# Mutating a nanobody against UPF0234 protein DWI69_04820

The target is the bacterial UPF0234 protein DWI69_04820.

Target sequence: MAAEFSFDVVSTFDRQEVLNAIDQVRRELVTRFDLKDSGSTIELDDKVIKLASASELTLDSVRDLLLGKAVRRKLSPKIFDYGEVEEATKGTVRQTVKLRQGLSPELAREIVKIVRDRCPKLKAQIQGDAVRVTGKVKDDLQSAMNAVREAEQAKDWAIPVQFDNYR

Starting nanobody, numbered sequentially along the chain: EVQLVESGGGLVQPGGSLRLSCAASGRTLDISEYGWFRQAPGKGRELVASITVPRGTTYYPDSVEGRFTISRDNAKRMVYLQMNSLRAEDTAVYYCAARPKGSRDPGEIYWGQGTQVTVSS

Predicted structure:
Amino acid sequence: MAAEFSFDVVSTFDRQEVLNAIDQVRRELVTRFDLKDSGSTIELDDKVIKLASASELTLDSVRDLLLGKAVRRKLSPKIFDYGEVEEATKGTVRQTVKLRQGLSPELAREIVKIVRDRCPKLKAQIQGDAVRVTGKVKDDLQSAMNAVREAEQAKDWAIPVQFDNYR
Amino acid sequence: EVQLVESGGGLVQPGGSLRLSCAASGRTLDISEYGWFRQAPGKGRELVASITVPRGTTYYPDSVEGRFTISRDNAKRMVYLQMNSLRAEDTAVYYCAARPKGSRDPGEIYWGQGTQVTVSS
Repeated sequence: MAAEFSFDVVSTFDRQEVLNAIDQVRRELVTRFDLKDSGSTIELDDKVIKLASASELTLDSVRDLLLGKAVRRKLSPKIFDYGEVEEATKGTVRQTVKLRQGLSPELAREIVKIVRDRCPKLKAQIQGDAVRVTGKVKDDLQSAMNAVREAEQAKDWAIPVQFDNYR
Repeated sequence: EVQLVESGGGLVQPGGSLRLSCAASGRTLDISEYGWFRQAPGKGRELVASITVPRGTTYYPDSVEGRFTISRDNAKRMVYLQMNSLRAEDTAVYYCAARPKGSRDPGEIYWGQGTQVTVSS
């Protein structure tokens, strides 16, 4: 019989839901009187959202639309890494928004330490951009999940965290 | 921390004019753009004019261009909206807005409390 259980600590998002949110933003851009002729655009290129608009204030309206549509589709606001606003021709502006995916090496190490400190019977190992937690008792794994959630709330990490790949 | 206080709203007939004022106080050296938004009943808040600091580049949506003019007086820390040839569809609460330098996340805008403009016969 298999004697061990496991789960992964990950940071992921559904790319199709990002595309769906962007499509909703685009539909609104063509109907708002203050935006329809402002040259406002939004495109997803790989894992980067590219925004453009006539002014910094109209660009802020585009960002607000993106955030609103994303939250309604249950995407975490923390996946959006807003770059600096860049000036372009005739006072127009552009902005790159990177999508955060995967645990950083620093956060992965922090999560390993939290699990080892709080749940000494478990193993925690970095695997790529995730942390795998392994143990012999399901209740110990639940305690590890609780410990990670408590740390997430206490430290307000910059990315969203999920548990996945249960075994 | 920036405070914005609007004034100059009121009732005006179609074809008339109004001048709105926005007094800015607090840490205004960090502001890179001022704007005027309006909100009609049942509608979202929409931009009608903006001006960059210090360059003074302006933006207007087509529906108000030629009728509305944004300006500022840096020494007095004032932002103005001159509204000419007013129409019934210009009826709204008008809000002064200020964007801090370096802002890049959604909703990093300072807002005034608004001033009512009503265009009616």

All structures and binding outcomes here are computed, not measured.

## CDR2 and CDR3

Q: What is your call on T57I in the nanobody's CDR2: keep, cut, or indifferent?

A: Cut; predicted binding worsens sharply. T57 has no stable contact with the target, yet with isoleucine there the complex cannot be modelled reliably. The contacts do not explain why. The starting design remains the parent, the best design so far, on which each variant is built.

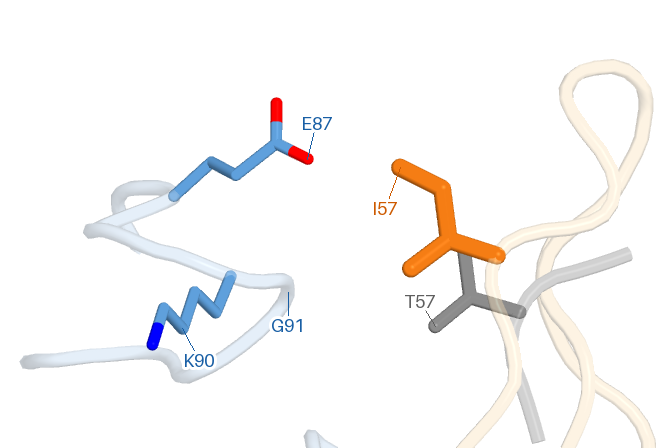
T57I near target E87, K90 and G91, with the old side chain gray, the new one orange and target residues blue. Here and below, any dashes link polar atoms that lie close in one sampled model; only those that persist from model to model count as bonds in the text.

Q: Is the effect of D105Q, in CDR3, on predicted affinity positive, negative, or null?

A: Positive, and this variant becomes the parent. Aspartate and glutamine both rest against target Y82, and the binder's S32 actually loses its hydrogen bond to target E56, so the contacts do not account for the gain. Shedding a negative charge may help on a surface rich in acidic residues.

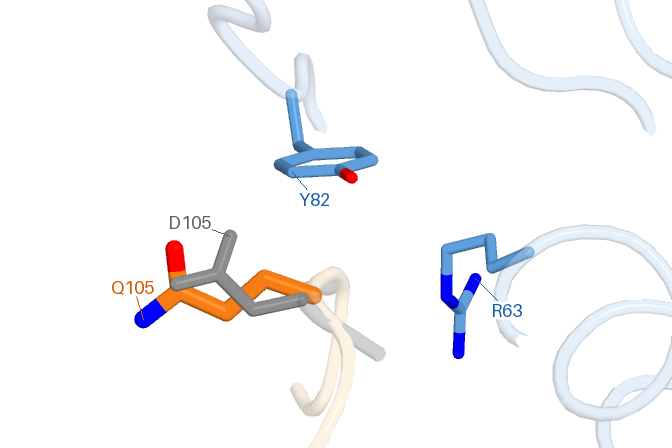
D105Q with target R63 and Y82.

Q: Compared with the parent, does the S103Q variant have improved binding?

A: No, predicted binding declines, and the parent stays. S103 in CDR3 only grazes target V85. The longer glutamine forms hydrogen bonds to target D60 and R63, and binder V48 gains contact with target F33. These additions do not explain a loss, but they show that extra hydrogen bonds need not pay, perhaps because polar groups must give up water to form them.

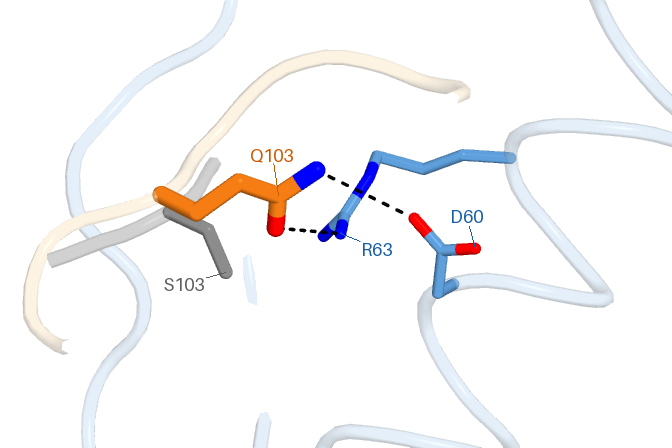
S103Q with target D60 and R63.

Q: Should we expect I109E to boost binding?

A: No, expect a steep decline. I109 in CDR3 lies against target D60, in a helix. With glutamate, no dependable binding position emerges, probably because the mutation sets one carboxylate against another. The variant is dropped.

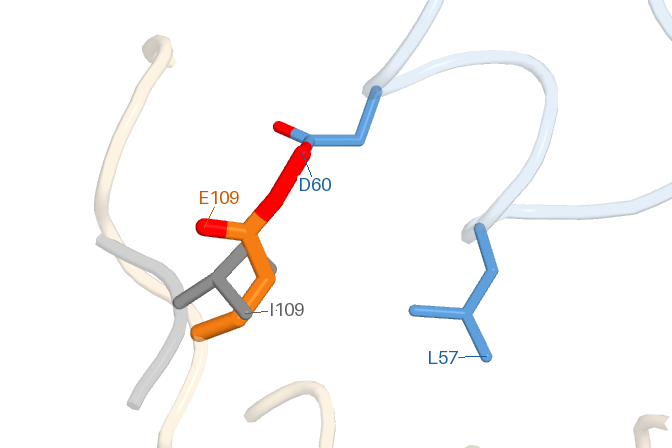
I109E with target L57 and D60.

## CDR1 and CDR3

Q: Does E33R, in CDR1, make this binder stickier?

A: No, it is predicted to be far less sticky, so E33 stays. The glutamate touches target L57 and hydrogen-bonds to its backbone, while the arginine variant has no trustworthy placement. A positive charge near target E56 looks attractive, but arginine cannot accept a hydrogen bond as glutamate does, and it may be too long for the space.

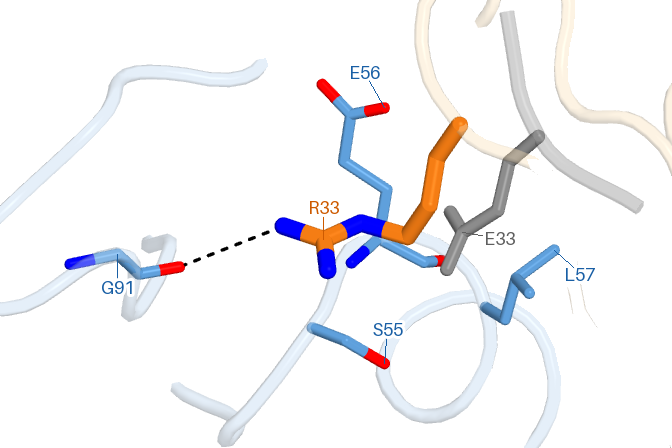
E33R with target S55, E56, L57 and G91.

Q: Keep, cut, or indifferent: where does P106A fall?

A: Cut; computed binding is much worse. P106 in CDR3 nestles against target R63, L67 and Y82, and with alanine the binding arrangement becomes uncertain. Proline offers both a nonpolar ring and a constrained backbone, and losing either could plausibly unsettle this contact.

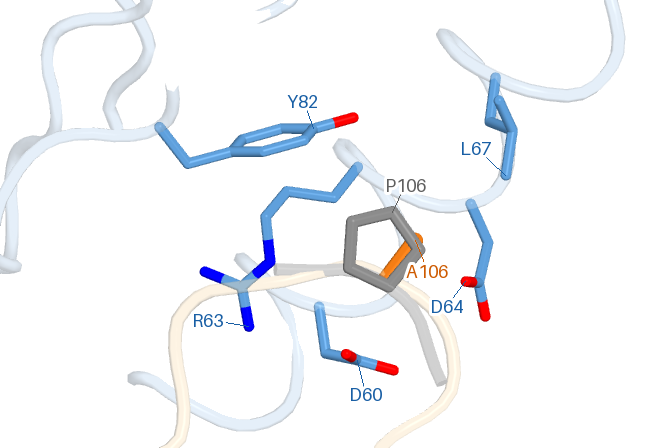
P106A with target R63, L67 and Y82 among the surrounding residues.

Q: Is the predicted effect of R104L on affinity positive, negative, or null?

A: Strongly negative, so R104 stays. This CDR3 arginine lies along target G83 and E84, while its backbone hydrogen-bonds to target R63 and Q95. Leucine retains only the bond to R63. The binder also shifts, and its framework residues E46 and L47 lose their contacts with target D34. A long, positive side chain seems to suit the spot beside E84 and may help hold the whole binder in place.

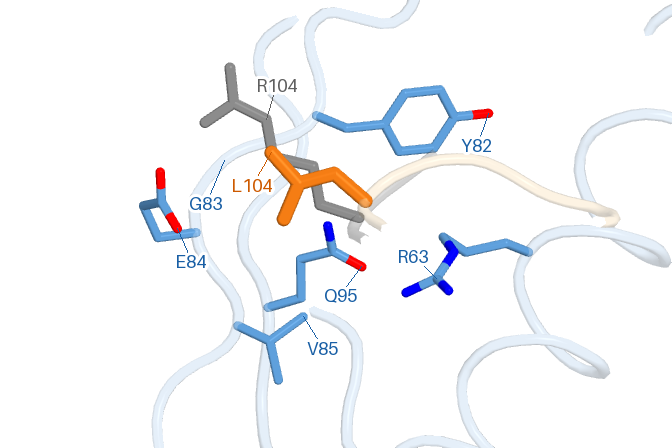
R104L with target R63, G83, E84 and Q95 among the surrounding residues.

Q: Against the parent, does G35R in CDR1 improve binding?

A: No, modelled binding falls a long way, and the mutation is discarded. G35 just brushes target L57, and the arginine variant yields no reliable complex. Binder E33, F37 and L47 already gather around L57, so there is probably no room for a large side chain.

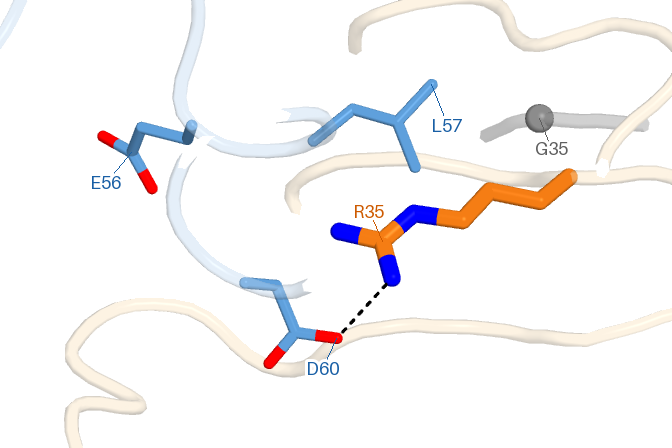
G35R with target E56, L57 and D60.

## CDR3 at the target's helix and Y82

Q: Should we expect a boost in binding from I109S?

A: No, expect essentially no change; the parent keeps I109. Serine replaces isoleucine's packing against target D60 with a hydrogen bond. Binder R99 moves its salt bridge from target E56 to D60, and binder S32 regains its bond to E56. The exchanges apparently balance. Taken with I109E, this suggests that position 109 accepts nonpolar or small polar residues but not a negative charge.

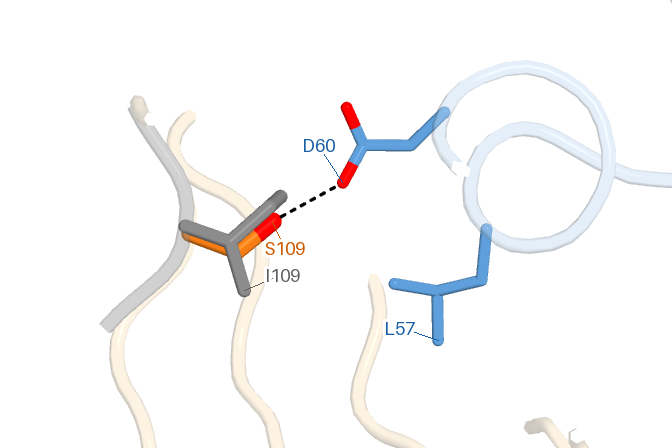
I109S with target L57 and D60.

Q: Does Q105P make the binder stickier?

A: No, it is computed to be much less sticky, and Q105 stays. Glutamine sits against target Y82, whereas the proline variant cannot be placed with confidence. A proline directly before P106 may force the loop into a shape that fits poorly.

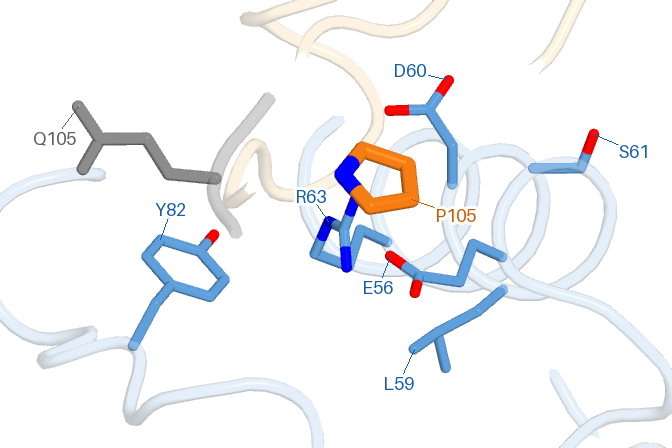
Q105P, with the variant laid onto the parent's pose, near target D60, R63 and Y82.

Q: What is your call on R99L, in CDR3: keep, cut, or indifferent?

A: Keep; predicted binding improves, and this is the new parent, carrying D105Q as well. R99 touches target E56 and forms a salt bridge with it. Leucine gives up the bridge but contacts both E56 and L57, and binder I109 now reaches L57 too. Binder E33 trades its hydrogen bond to the L57 backbone for one to target S55, and R104 loses its backbone bond to target R63. Covering the hydrophobic L57 seems to be worth more than the charge pair.

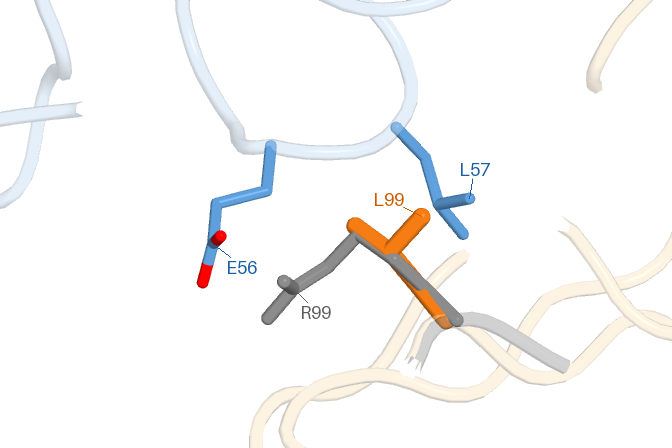
R99L with target E56 and L57.

Q: On this new parent, is the effect of Q105P on affinity positive, negative, or null?

A: Strongly negative again in the prediction, and it is dropped. Where glutamine rests firmly on target Y82, proline only skims target D60, R63 and Y82. Binder R104 recovers its backbone bond to R63 and P106 gains contact with target D64, but these do not compensate. A poor result on both parents suggests a problem with proline itself here.

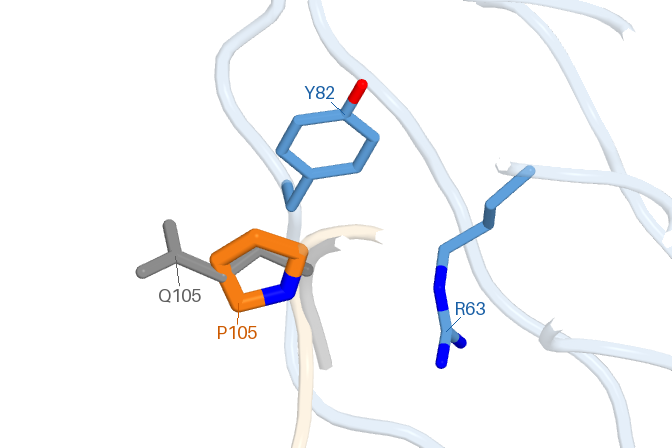
Q105P with target R63 and Y82.

## Around target D34, L57 and E84

Q: Compared with the parent, does Y59D in CDR2 bind better?

A: No, predicted binding declines severely, so Y59 stays. The tyrosine hydrogen-bonds to the backbone of target D34 and lies against target S38, A54 and T58. With aspartate, no convincing complex forms in the model. It probably cannot span that gap, and it brings a negative charge toward target D34 and D37.

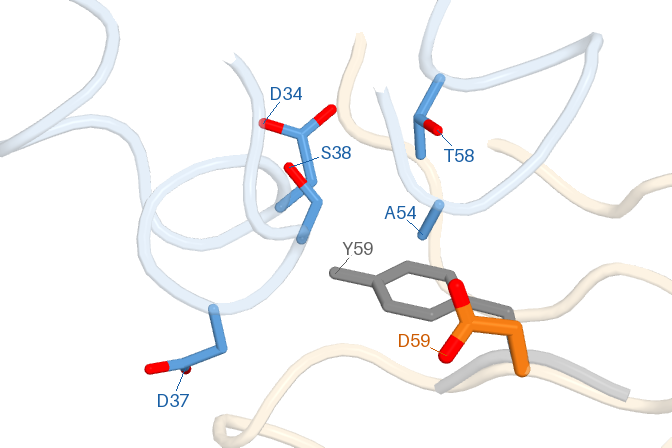
Y59D, with the variant laid onto the parent's pose, near target D34, D37, S38, A54 and T58.

Q: Should we expect L99V to boost binding?

A: No, expect about the same, and the parent keeps L99. Valine contacts target E56 and L57 just as leucine does, while binder E33 gains contact with E56 and recovers its bond to the L57 backbone. Nonpolar character seems to matter more here than exact length.

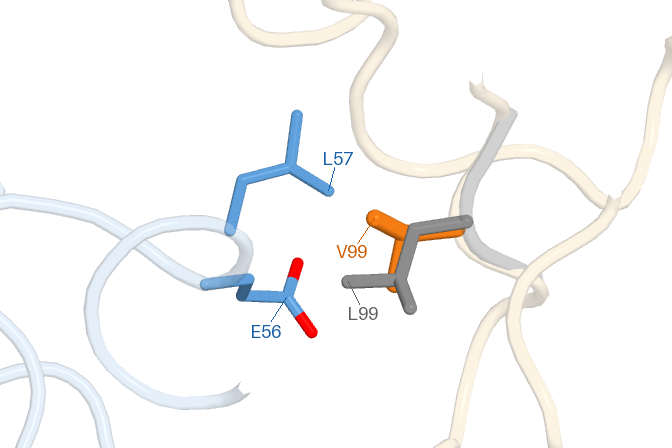
L99V with target E56 and L57.

Q: Does L99E make the binder stickier?

A: No, it is predicted to be far less sticky and is set aside. Leucine's contacts with target E56 and L57 give way to an unreliable model of the complex. Glutamate would likely repel E56 and cover L57 poorly. That reading fits the series: leucine and valine fare best, arginine less well, and glutamate worst.

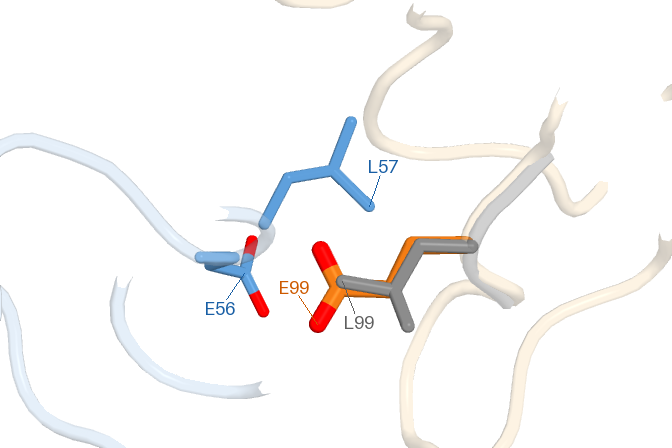
L99E, with the variant laid onto the parent's pose, near target E56 and L57.

Q: And R104E: keep, cut, or indifferent?

A: Cut; computed binding worsens greatly. R104 lies against target G83 and E84 and holds target Q95 through a backbone hydrogen bond, but glutamate keeps no consistent contact with the target. Repulsion from E84 may contribute. Since neutral leucine also does badly, losing the arginine itself probably matters too.

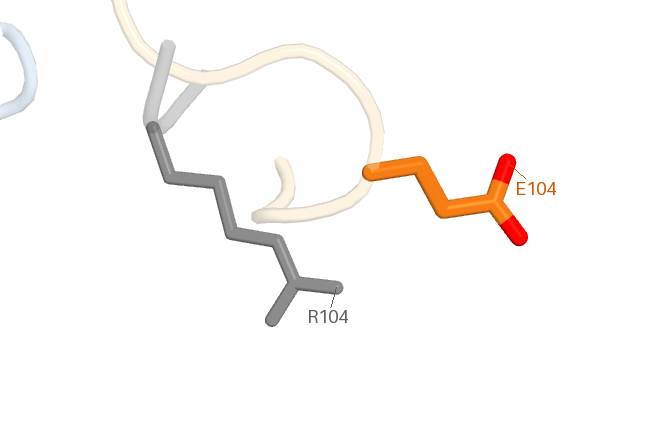
R104E, with the parent laid onto the new pose and no target residue close enough to be drawn.

## What the target wants from a binder

The best design overall carries D105Q and R99L. It is predicted to bind far better than the starting nanobody, and its interface is modelled with confidence.

Final sequence: EVQLVESGGGLVQPGGSLRLSCAASGRTLDISEYGWFRQAPGKGRELVASITVPRGTTYYPDSVEGRFTISRDNAKRMVYLQMNSLRAEDTAVYYCAALPKGSRQPGEIYWGQGTQVTVSS

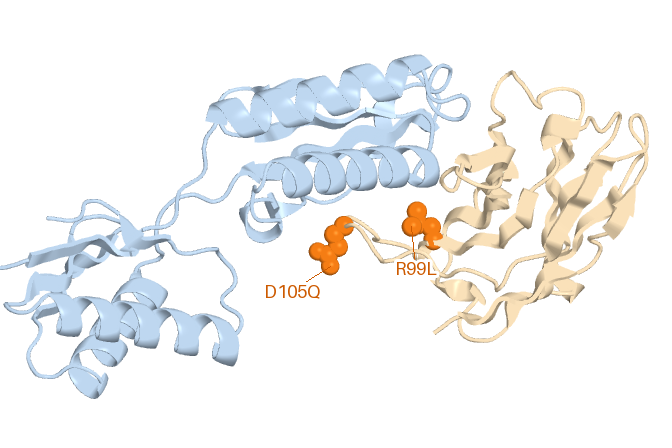
The whole final complex, with the target pale blue, the binder pale orange and the side chains of D105Q and R99L as orange spheres.

The predictions favor nonpolar cover for target L57, supplied by binder F37, L47, I109 and a leucine or valine at 99. Beside them, they favor glutamate over arginine at 33 and glycine over arginine at 35. Position 109 also tolerates serine, at least alongside R99.

In CDR3, they favor arginine at 104 against target G83 and E84, neutral glutamine at 105 against target Y82, and proline at 106 against target R63, L67 and Y82. At the target loop around D34, they favor the reach of tyrosine at 59. Framework residues E46, L47, P61 and D62 also touch that loop, though no variant tests them.

The clearest thing to avoid is new negative charge facing this acidic surface: predicted binding drops sharply with an acidic residue at 59, 99, 104 or 109. The predictions also disfavor proline at 105, glutamine at 103, leucine at 104 and isoleucine at 57. They favor a close, chemically matched fit over simply adding hydrogen bonds or salt bridges.